# Nanobody design against a Paenibacillus DUF4097 protein

The starting design was a 119-residue nanobody that lay along a strand of its target, a DUF4097 domain-containing protein from Paenibacillus. All structures and outcomes here come from computed models of the interface, not from measurement.

Target sequence: MPKTNFSTDEKGEMNIKTETGDIGVDYGTEPSNLKVKVENAKGDTSVNLGGLSTANETNKDVSGTIGAGENSLYVKSRSGTIEVK

Starting nanobody: EVQLVESGGGVVQPGGSLRLSCAASGSIFSVYEIAWYRQAPGKQRELVALIRNGRSVFSADSVKGRFTISRVNAKDTVYLQMNSLRPEDTALYYCYMKGKFGDVEIDYWGQGTLVTVSS

The predicted pose of the binder on its target:
């Protein structure tokens, strides 16, 4: 399965959806004001962000907030690996 | 690098003009829809203008004849030219885009750029 890697900043609201591809999100500047939600039905999820107050965290699903959470990231996959760092 | 960049907001008198820009930088995916939305205080966010597949497919009745959405060729940059501005056009204007690469779909909202129309 192809891997798609996003190098980005925290600004705004970003929503990513895939069925089987691997997803990477790499923040160039560490987020300070970001709401994060990752949903993965079958694949593994890894979220390594400083300052994340986790509301839910498993090896598949992660939700949490950094700071006020005014920006947002949502990633959903059925079976790919998701990594956010 | 994926980044959506909005610019062009500011303060202008009634009857004035502004041009907003919205550009995707470093994209590895095919952007097929770009739109401008706006949200005035106490109101819901509303679609102002939309380009899909290079063609303007929507303009809100409240801005027809005054606002023009356009696209610069290979840059994936979209402009909103706003003429004959009125106080009721005061709002936070958001760029929105959708793109795809393989089975990956992405949609992206900018943080917004403030337009204030006032004396």
């Amino acid at each position: 399965m192809p891997k798609t890697n996003f190098s980005t900043d925290e600004k705004g609201e970003m929503n990513i959806k895939t069925e089987t591809g691997d997803i990477g999100v790499d923040y160039g500047t560490e987020p300070s004001n970001l709401k994060v939600k990752v949903e993965n039905a079958k694949g593994d999820t890894s979220v390594n962000l400083g300052g994340l107050s986790t509301a839910n965290e498993t090896n598949k699903d992660v939700s949490g907030t950094i700071g006020a959470g005014e920006n947002s990231l949502y990633v959903k996959s059925r079976s790919g690996t998701i990594e956010v760092k | 690098e994926v980044q959506l960049v909005e610019s062009g907001g500011g303060v202008v008198q009634p009857g004035g003009s502004l041009r907003l820009s919205c550009a995707a930088s470093g994209s590895i995916f095919s952007v097929y829809e770009i739109a401008w939305y706006r949200q005035a205080p106490g109101k819901q966010r509303e679609l102002v203008a939309l380009i899909r597949n290079g063609r303007s497919v929507f303009s809100a009745d409240s801005v027809k004849g005054r606002f023009t959405i356009s696209r610069v060729n290979a840059k994936d940059t979209v402009y909103l030219q706003m003429n004959s501005l009125r106080p009721e056009d005061t709002a936070l204007y958001y760029c929105y885009m959708k793109g795809k690469f393989g089975d990956v779909e992405i949609d992206y909202w900018g943080q917004g750029t403030l337009v204030t129309v006032s004396s």

Numbering runs sequentially along each chain, without an antibody scheme. Binder E105 and D107 in CDR3, and framework W109, paired backbone to backbone with target K17, N15 and E13. Binder D103 hydrogen-bonded to target T18, E19 and T20, while V104, I106, Y108 and CDR1's F29 covered a patch that included target F6, M14, I16 and I23. The binder's N-terminus ran beside target S7 to D9.

Each trial made one or more swaps in the parent, the best design up to that point.

## 1. D103→E and I106→L

Relative to the starting design, predicted binding improved with these two CDR3 swaps. The longer E103 still hydrogen-bonded to target T20 but let go of T18 and E19. L106 touched M14, where isoleucine had also reached F6 and I16, and binder D107 kept only its backbone pairing with N15. These losses did not explain the gain, and neither swap could be credited alone. Both were carried into the new parent.

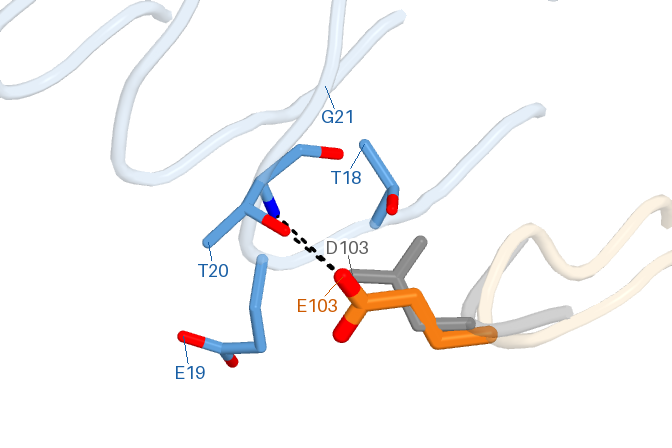
Binder D103→E near target T18 to G21, with the old side chain gray, the new one orange and target residues blue. In every panel, a dashed line is a polar contact in that particular model; the discussion ignores those that don't recur across predictions.

## 2. E103→D and D107→G

Together, these swaps were predicted to reduce affinity sharply. The parent's bonds to target T20 and N15 gave way to a model with no reliable placement. The starting design had docked with D103, so suspicion fell on glycine, whose flexibility can loosen a paired strand, though it was not tested alone.

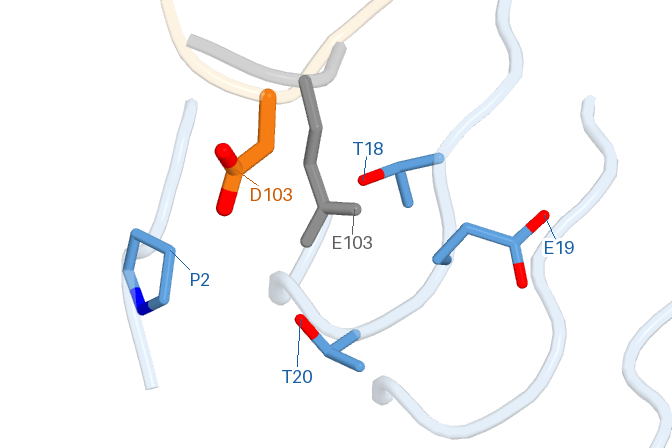
Binder E103→D with target P2, T18, E19 and T20.

## 3. F101→N and E105→H

Modelled affinity after these CDR3 swaps turned out far lower. F101 had only grazed target T4, whereas E105 had paired with the K17 backbone. Neither replacement held a stable contact, and binder V2 lost its bond to T8. Disturbed strand pairing was a plausible cause, but the swaps could not be separated.

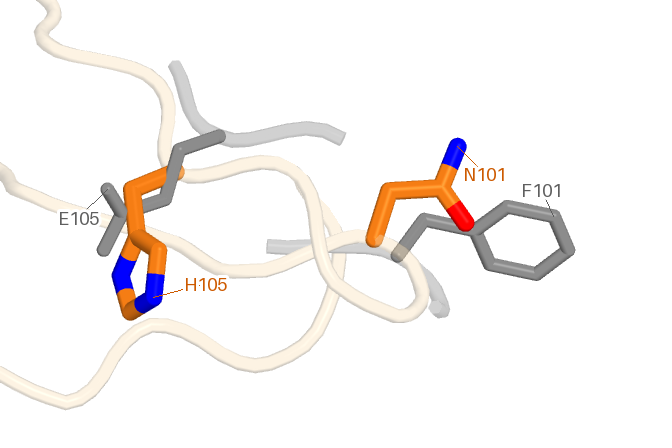
Binder F101→N and E105→H, with the old binder laid onto the new pose and no target residue near enough to draw.

## 4. L106→N

When L106→N entered the parent, predicted binding was greatly weakened. Leucine had rested against target M14, and with asparagine the binder found no convincing pose. A polar amide probably could not repay the cost of shedding water on this nonpolar patch.

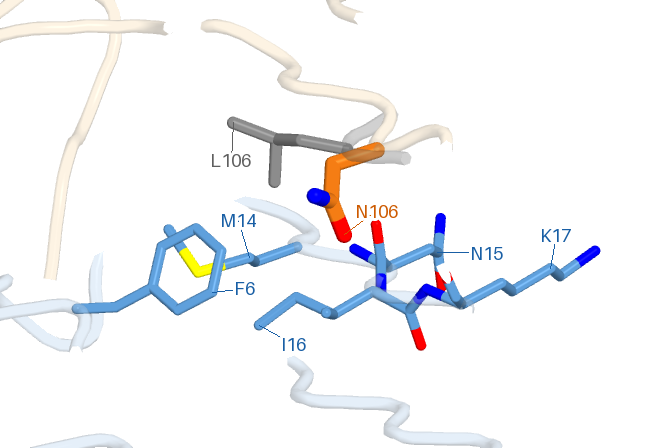
Binder L106→N laid onto the parent's pose, with target F6 and M14 to K17.

## 5. E103→L

Against the parent, computed binding deteriorated with E103→L. Leucine could not replace the carboxylate's hydrogen bonds to target T20, and bonded to T18 only through its backbone. Binder E1 and F101 gained contacts, but F29 left target F6, Y108 stopped packing on E13 and Q111 lost N71. The target loop appeared to prefer a hydrogen-bond acceptor.

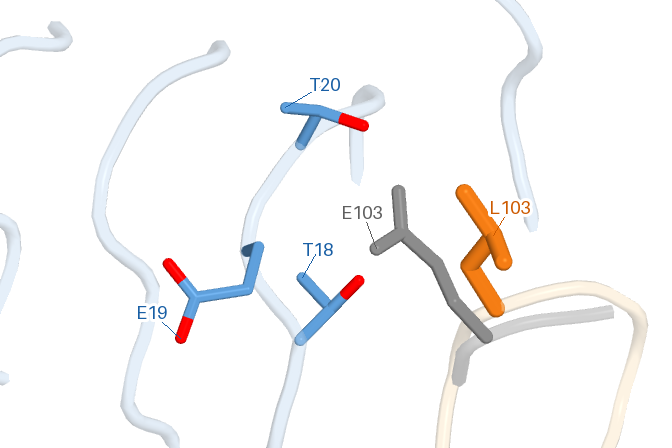
Binder E103→L beside target T18, E19 and T20.

## 6. D107→Y

D107→Y was expected to reduce affinity relative to the parent. The binder docked differently, with Y107 pairing with target G24 and hydrogen-bonding to E83 in place of the old pairing with N15. The bulky ring may have suited that other site, but the arrangement was a poorer one overall.

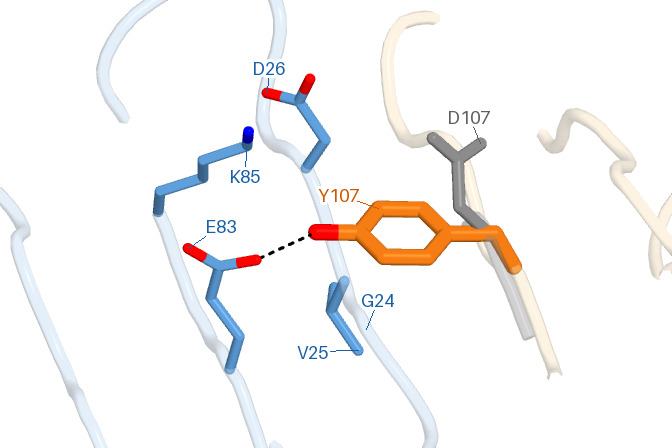
Binder D107→Y near target G24, V25, D26, E83 and K85, with the old binder laid onto the new pose.

## 7. V104→D

Predicted affinity following V104→D came out much lower. Valine had nestled against target F6 and I23, and the aspartate variant could not be placed with confidence. Burying a charge among those hydrophobic side chains was the likely penalty.

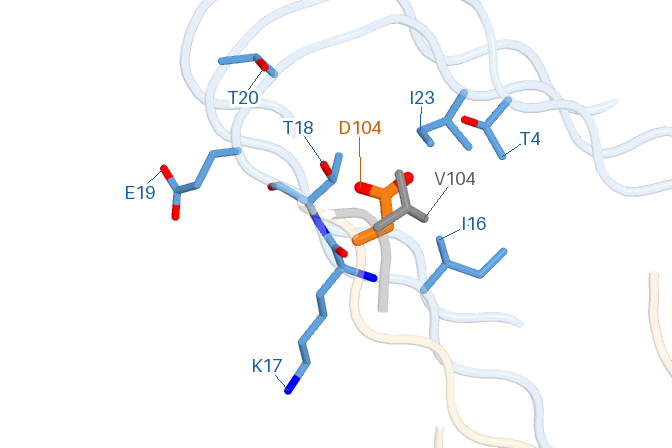
Binder V104→D laid onto the parent's pose, with target T4, I16 to T20 and I23.

## 8. E105→D

With E105→D in the parent, modelled binding was weakened. The charge and the backbone pairing with target K17 both survived, although binder F29 slipped off F6. The local contacts offered no explanation, but aspartate generally suits strands less well than glutamate, which may have mattered.

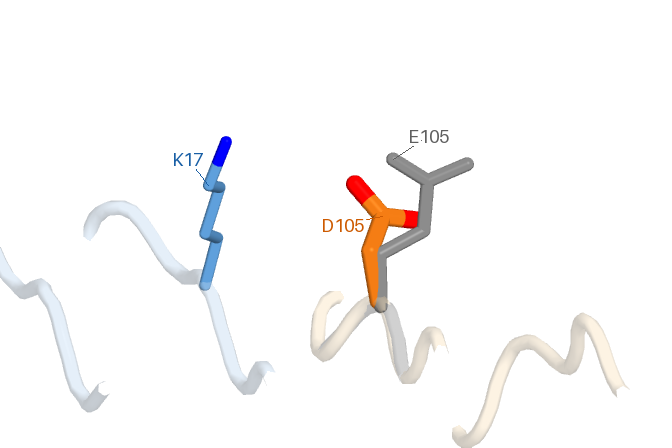
Binder E105→D beside target K17.

## 9. F29→I and L106→S

Predicted binding deteriorated badly with this CDR1 and CDR3 pair. F29 had leaned on target F6 and L106 on M14, and neither smaller replacement kept a lasting contact. The pose shifted, and binder Y108 lost its hold on K11 and E13. Both swaps removed nonpolar surface, so either could have contributed.

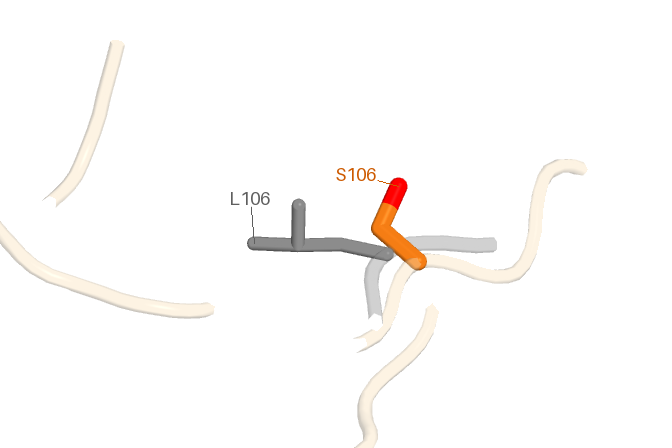
Binder L106→S, with the old binder laid onto the new pose and no target residue within drawing range.

## 10. V104→R and E105→Q

These neighbouring swaps were predicted to cut affinity severely. No dependable pose remained to preserve valine's packing on target F6 and I23 or glutamate's pairing with K17. Arginine, like aspartate earlier, probably fitted the hydrophobic site poorly, though the loss of charge at 105 could also have played a part.

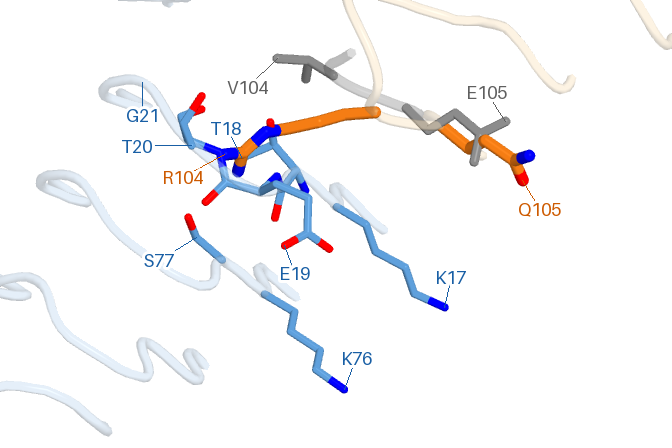
Binder V104→R and E105→Q laid onto the parent's pose, with target K17 to G21, K76 and S77.

## 11. E103→R

Computed affinity after E103→R was lower. As with leucine, the bonds to target T20 gave way to a backbone bond to T18, and binder F29 came off F6. Arginine's side chain donates hydrogen bonds, so its failure to substitute again suggested that this loop wanted an acceptor.

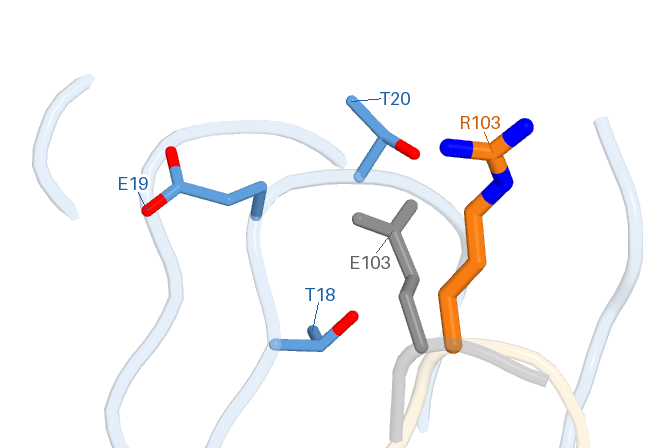
Binder E103→R beside target T18, E19 and T20.

## 12. D107→L

Introducing D107→L weakened predicted binding. The backbone pairing with target N15 was unchanged, so the contacts did not account for the drop. Together with the tyrosine result, it hinted that a small polar side chain suited this position better than a larger hydrophobic one.

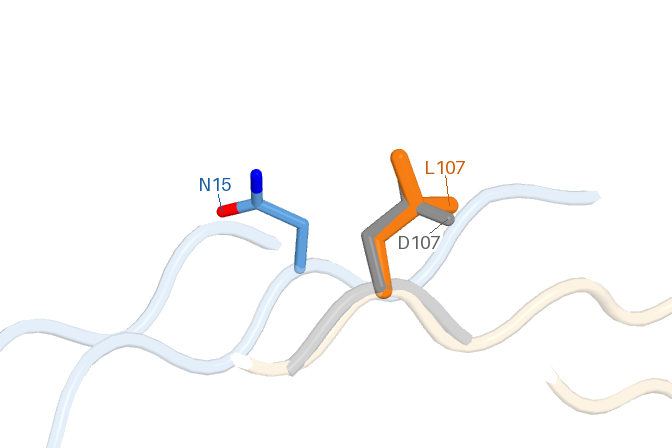
Binder D107→L beside target N15.

## 13. E105→S

Relative to the parent, modelled binding deteriorated with E105→S. The binder took another pose, in which position 105 paired with target D26 instead of K17. Since aspartate had also fallen short, glutamate's length as well as its charge may have favored the original alignment.

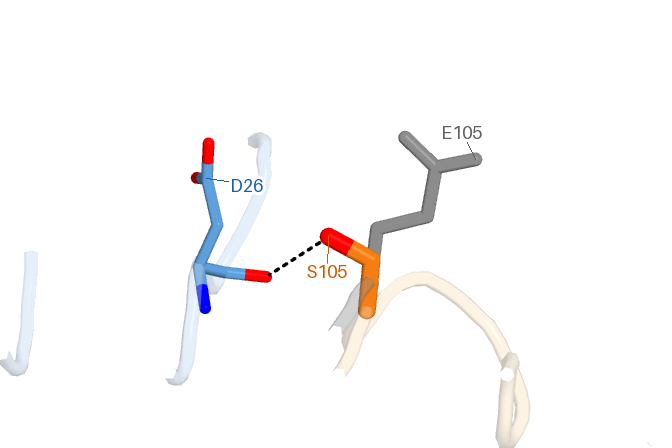
Binder E105→S near target D26, with the old binder laid onto the new pose.

## 14. F101→H

F101→H was predicted to enhance affinity greatly. Where phenylalanine had merely brushed target T4, histidine both packed against it and hydrogen-bonded to it. Binder I28 also settled onto T4 and V2 onto M14, although V104 left I23. A ring with polar nitrogens seemed a good match for threonine, which offers both a methyl and a hydroxyl. This variant became the parent.

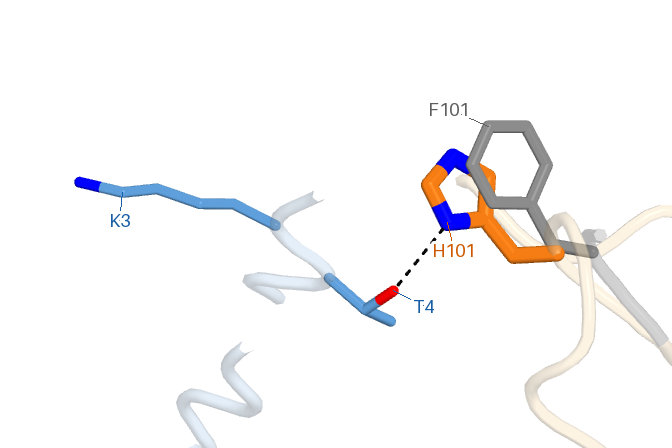
Binder F101→H beside target K3 and T4.

## 15. I28→L and L106→K

Expected affinity following these swaps was far below that of the new parent. I28 in CDR1 had lain across target T4, N5 and F6, and L106 against M14 and I16. The variant had no trustworthy pose. Lysine's charge on that patch was the likelier culprit, but the milder swap at 28 was not tested separately.

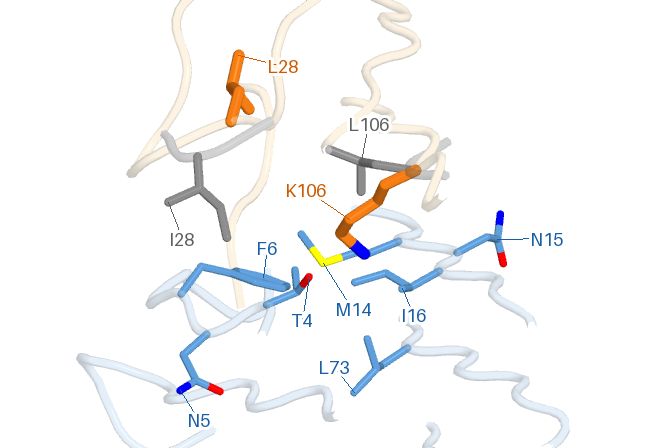
Binder I28→L and L106→K laid onto the parent's pose, with target T4 to F6, M14 to I16 and L73.

## 16. F29→G and Y108→N

When both aromatic residues were replaced, predicted binding was much weakened. G29 lost the packing on target T4 and F6. N108 only skimmed E13 and M14, where tyrosine had covered G12 to M14 and bonded to the K11 backbone. Binder I28 left T4 and F6, and H101 lost its bond to T4. New contacts from V104, L106 and D107 evidently did not compensate.

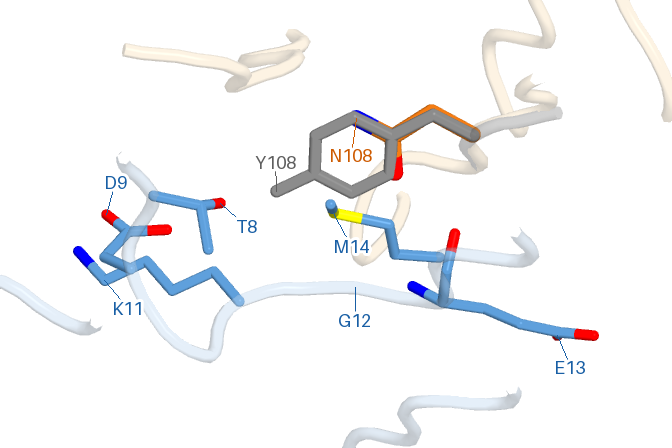
Binder Y108→N with target T8, D9 and K11 to M14.

## 17. L106→H

Computed binding deteriorated steeply with L106→H. Leucine's fit against target M14 and I16 was replaced by an uncertain pose. The polar ring that had helped beside a threonine apparently did not suit this greasier surface, in keeping with the asparagine result.

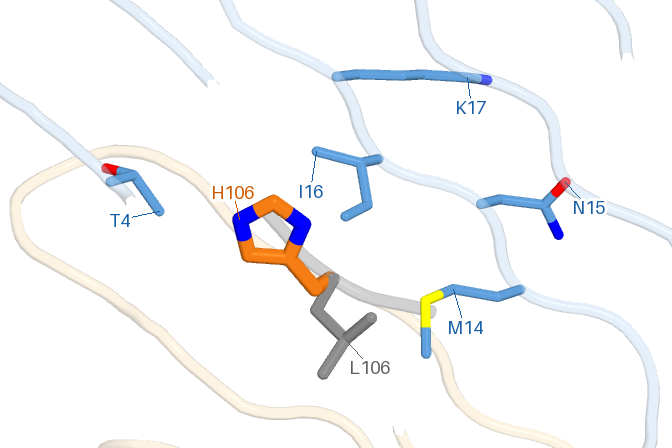
Binder L106→H laid onto the parent's pose, with target T4 and M14 to K17.

## 18. F29→Q

F29→Q was predicted to reduce affinity markedly. Glutamine made no persistent contact where the ring had covered target T4 and F6. Binder I28 again left both residues and H101 lost its bond to T4, despite gains by Q3 and V104. This single swap suggested that F29 supported the surrounding contacts as well as making its own.

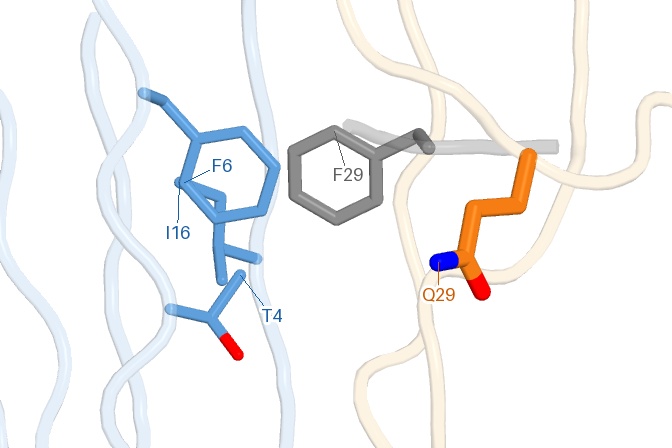
Binder F29→Q with target T4, F6 and I16.

## The final design and what the target wants

The best design came from trial 14 and carried F101→H, D103→E and I106→L. Its interface was modelled with confidence, and it was predicted to bind far better than the starting design.

Final sequence: EVQLVESGGGVVQPGGSLRLSCAASGSIFSVYEIAWYRQAPGKQRELVALIRNGRSVFSADSVKGRFTISRVNAKDTVYLQMNSLRPEDTALYYCYMKGKHGEVELDYWGQGTLVTVSS

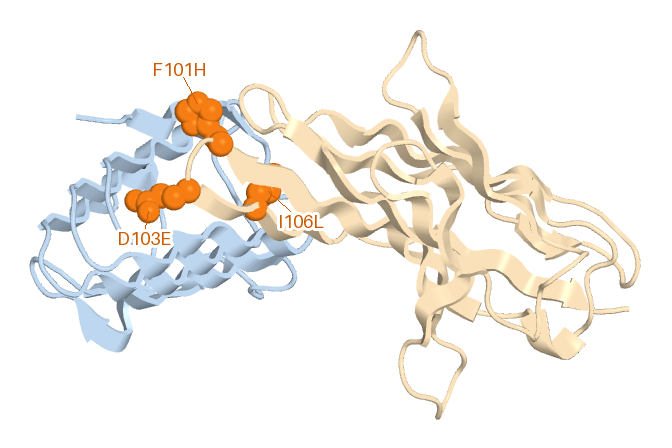
The whole final complex, with the target pale blue, the binder pale orange and side chains changed from the start as orange spheres.

The predictions favored a binder that paired its backbone with target K17, N15 and E13 through positions 105, 107 and 109. Side chains mattered even there, with glutamate preferred at 105 and aspartate at 107.

Beside that strand, the models favored nonpolar cover: leucine at 106 against target M14 and I16, valine at 104, and phenylalanine at 29 against T4 and F6. Binder I28 and Y108 extended this cover, though neither was changed alone. At the polar edge, the preferred residues were histidine at 101 for target T4 and an acceptor such as glutamate at 103 for T20.

The swaps to avoid, by these predictions, were polar or charged side chains at binder 29, 104 and 106, leucine or arginine at 103, shorter residues at 105 and bulky hydrophobic ones at 107.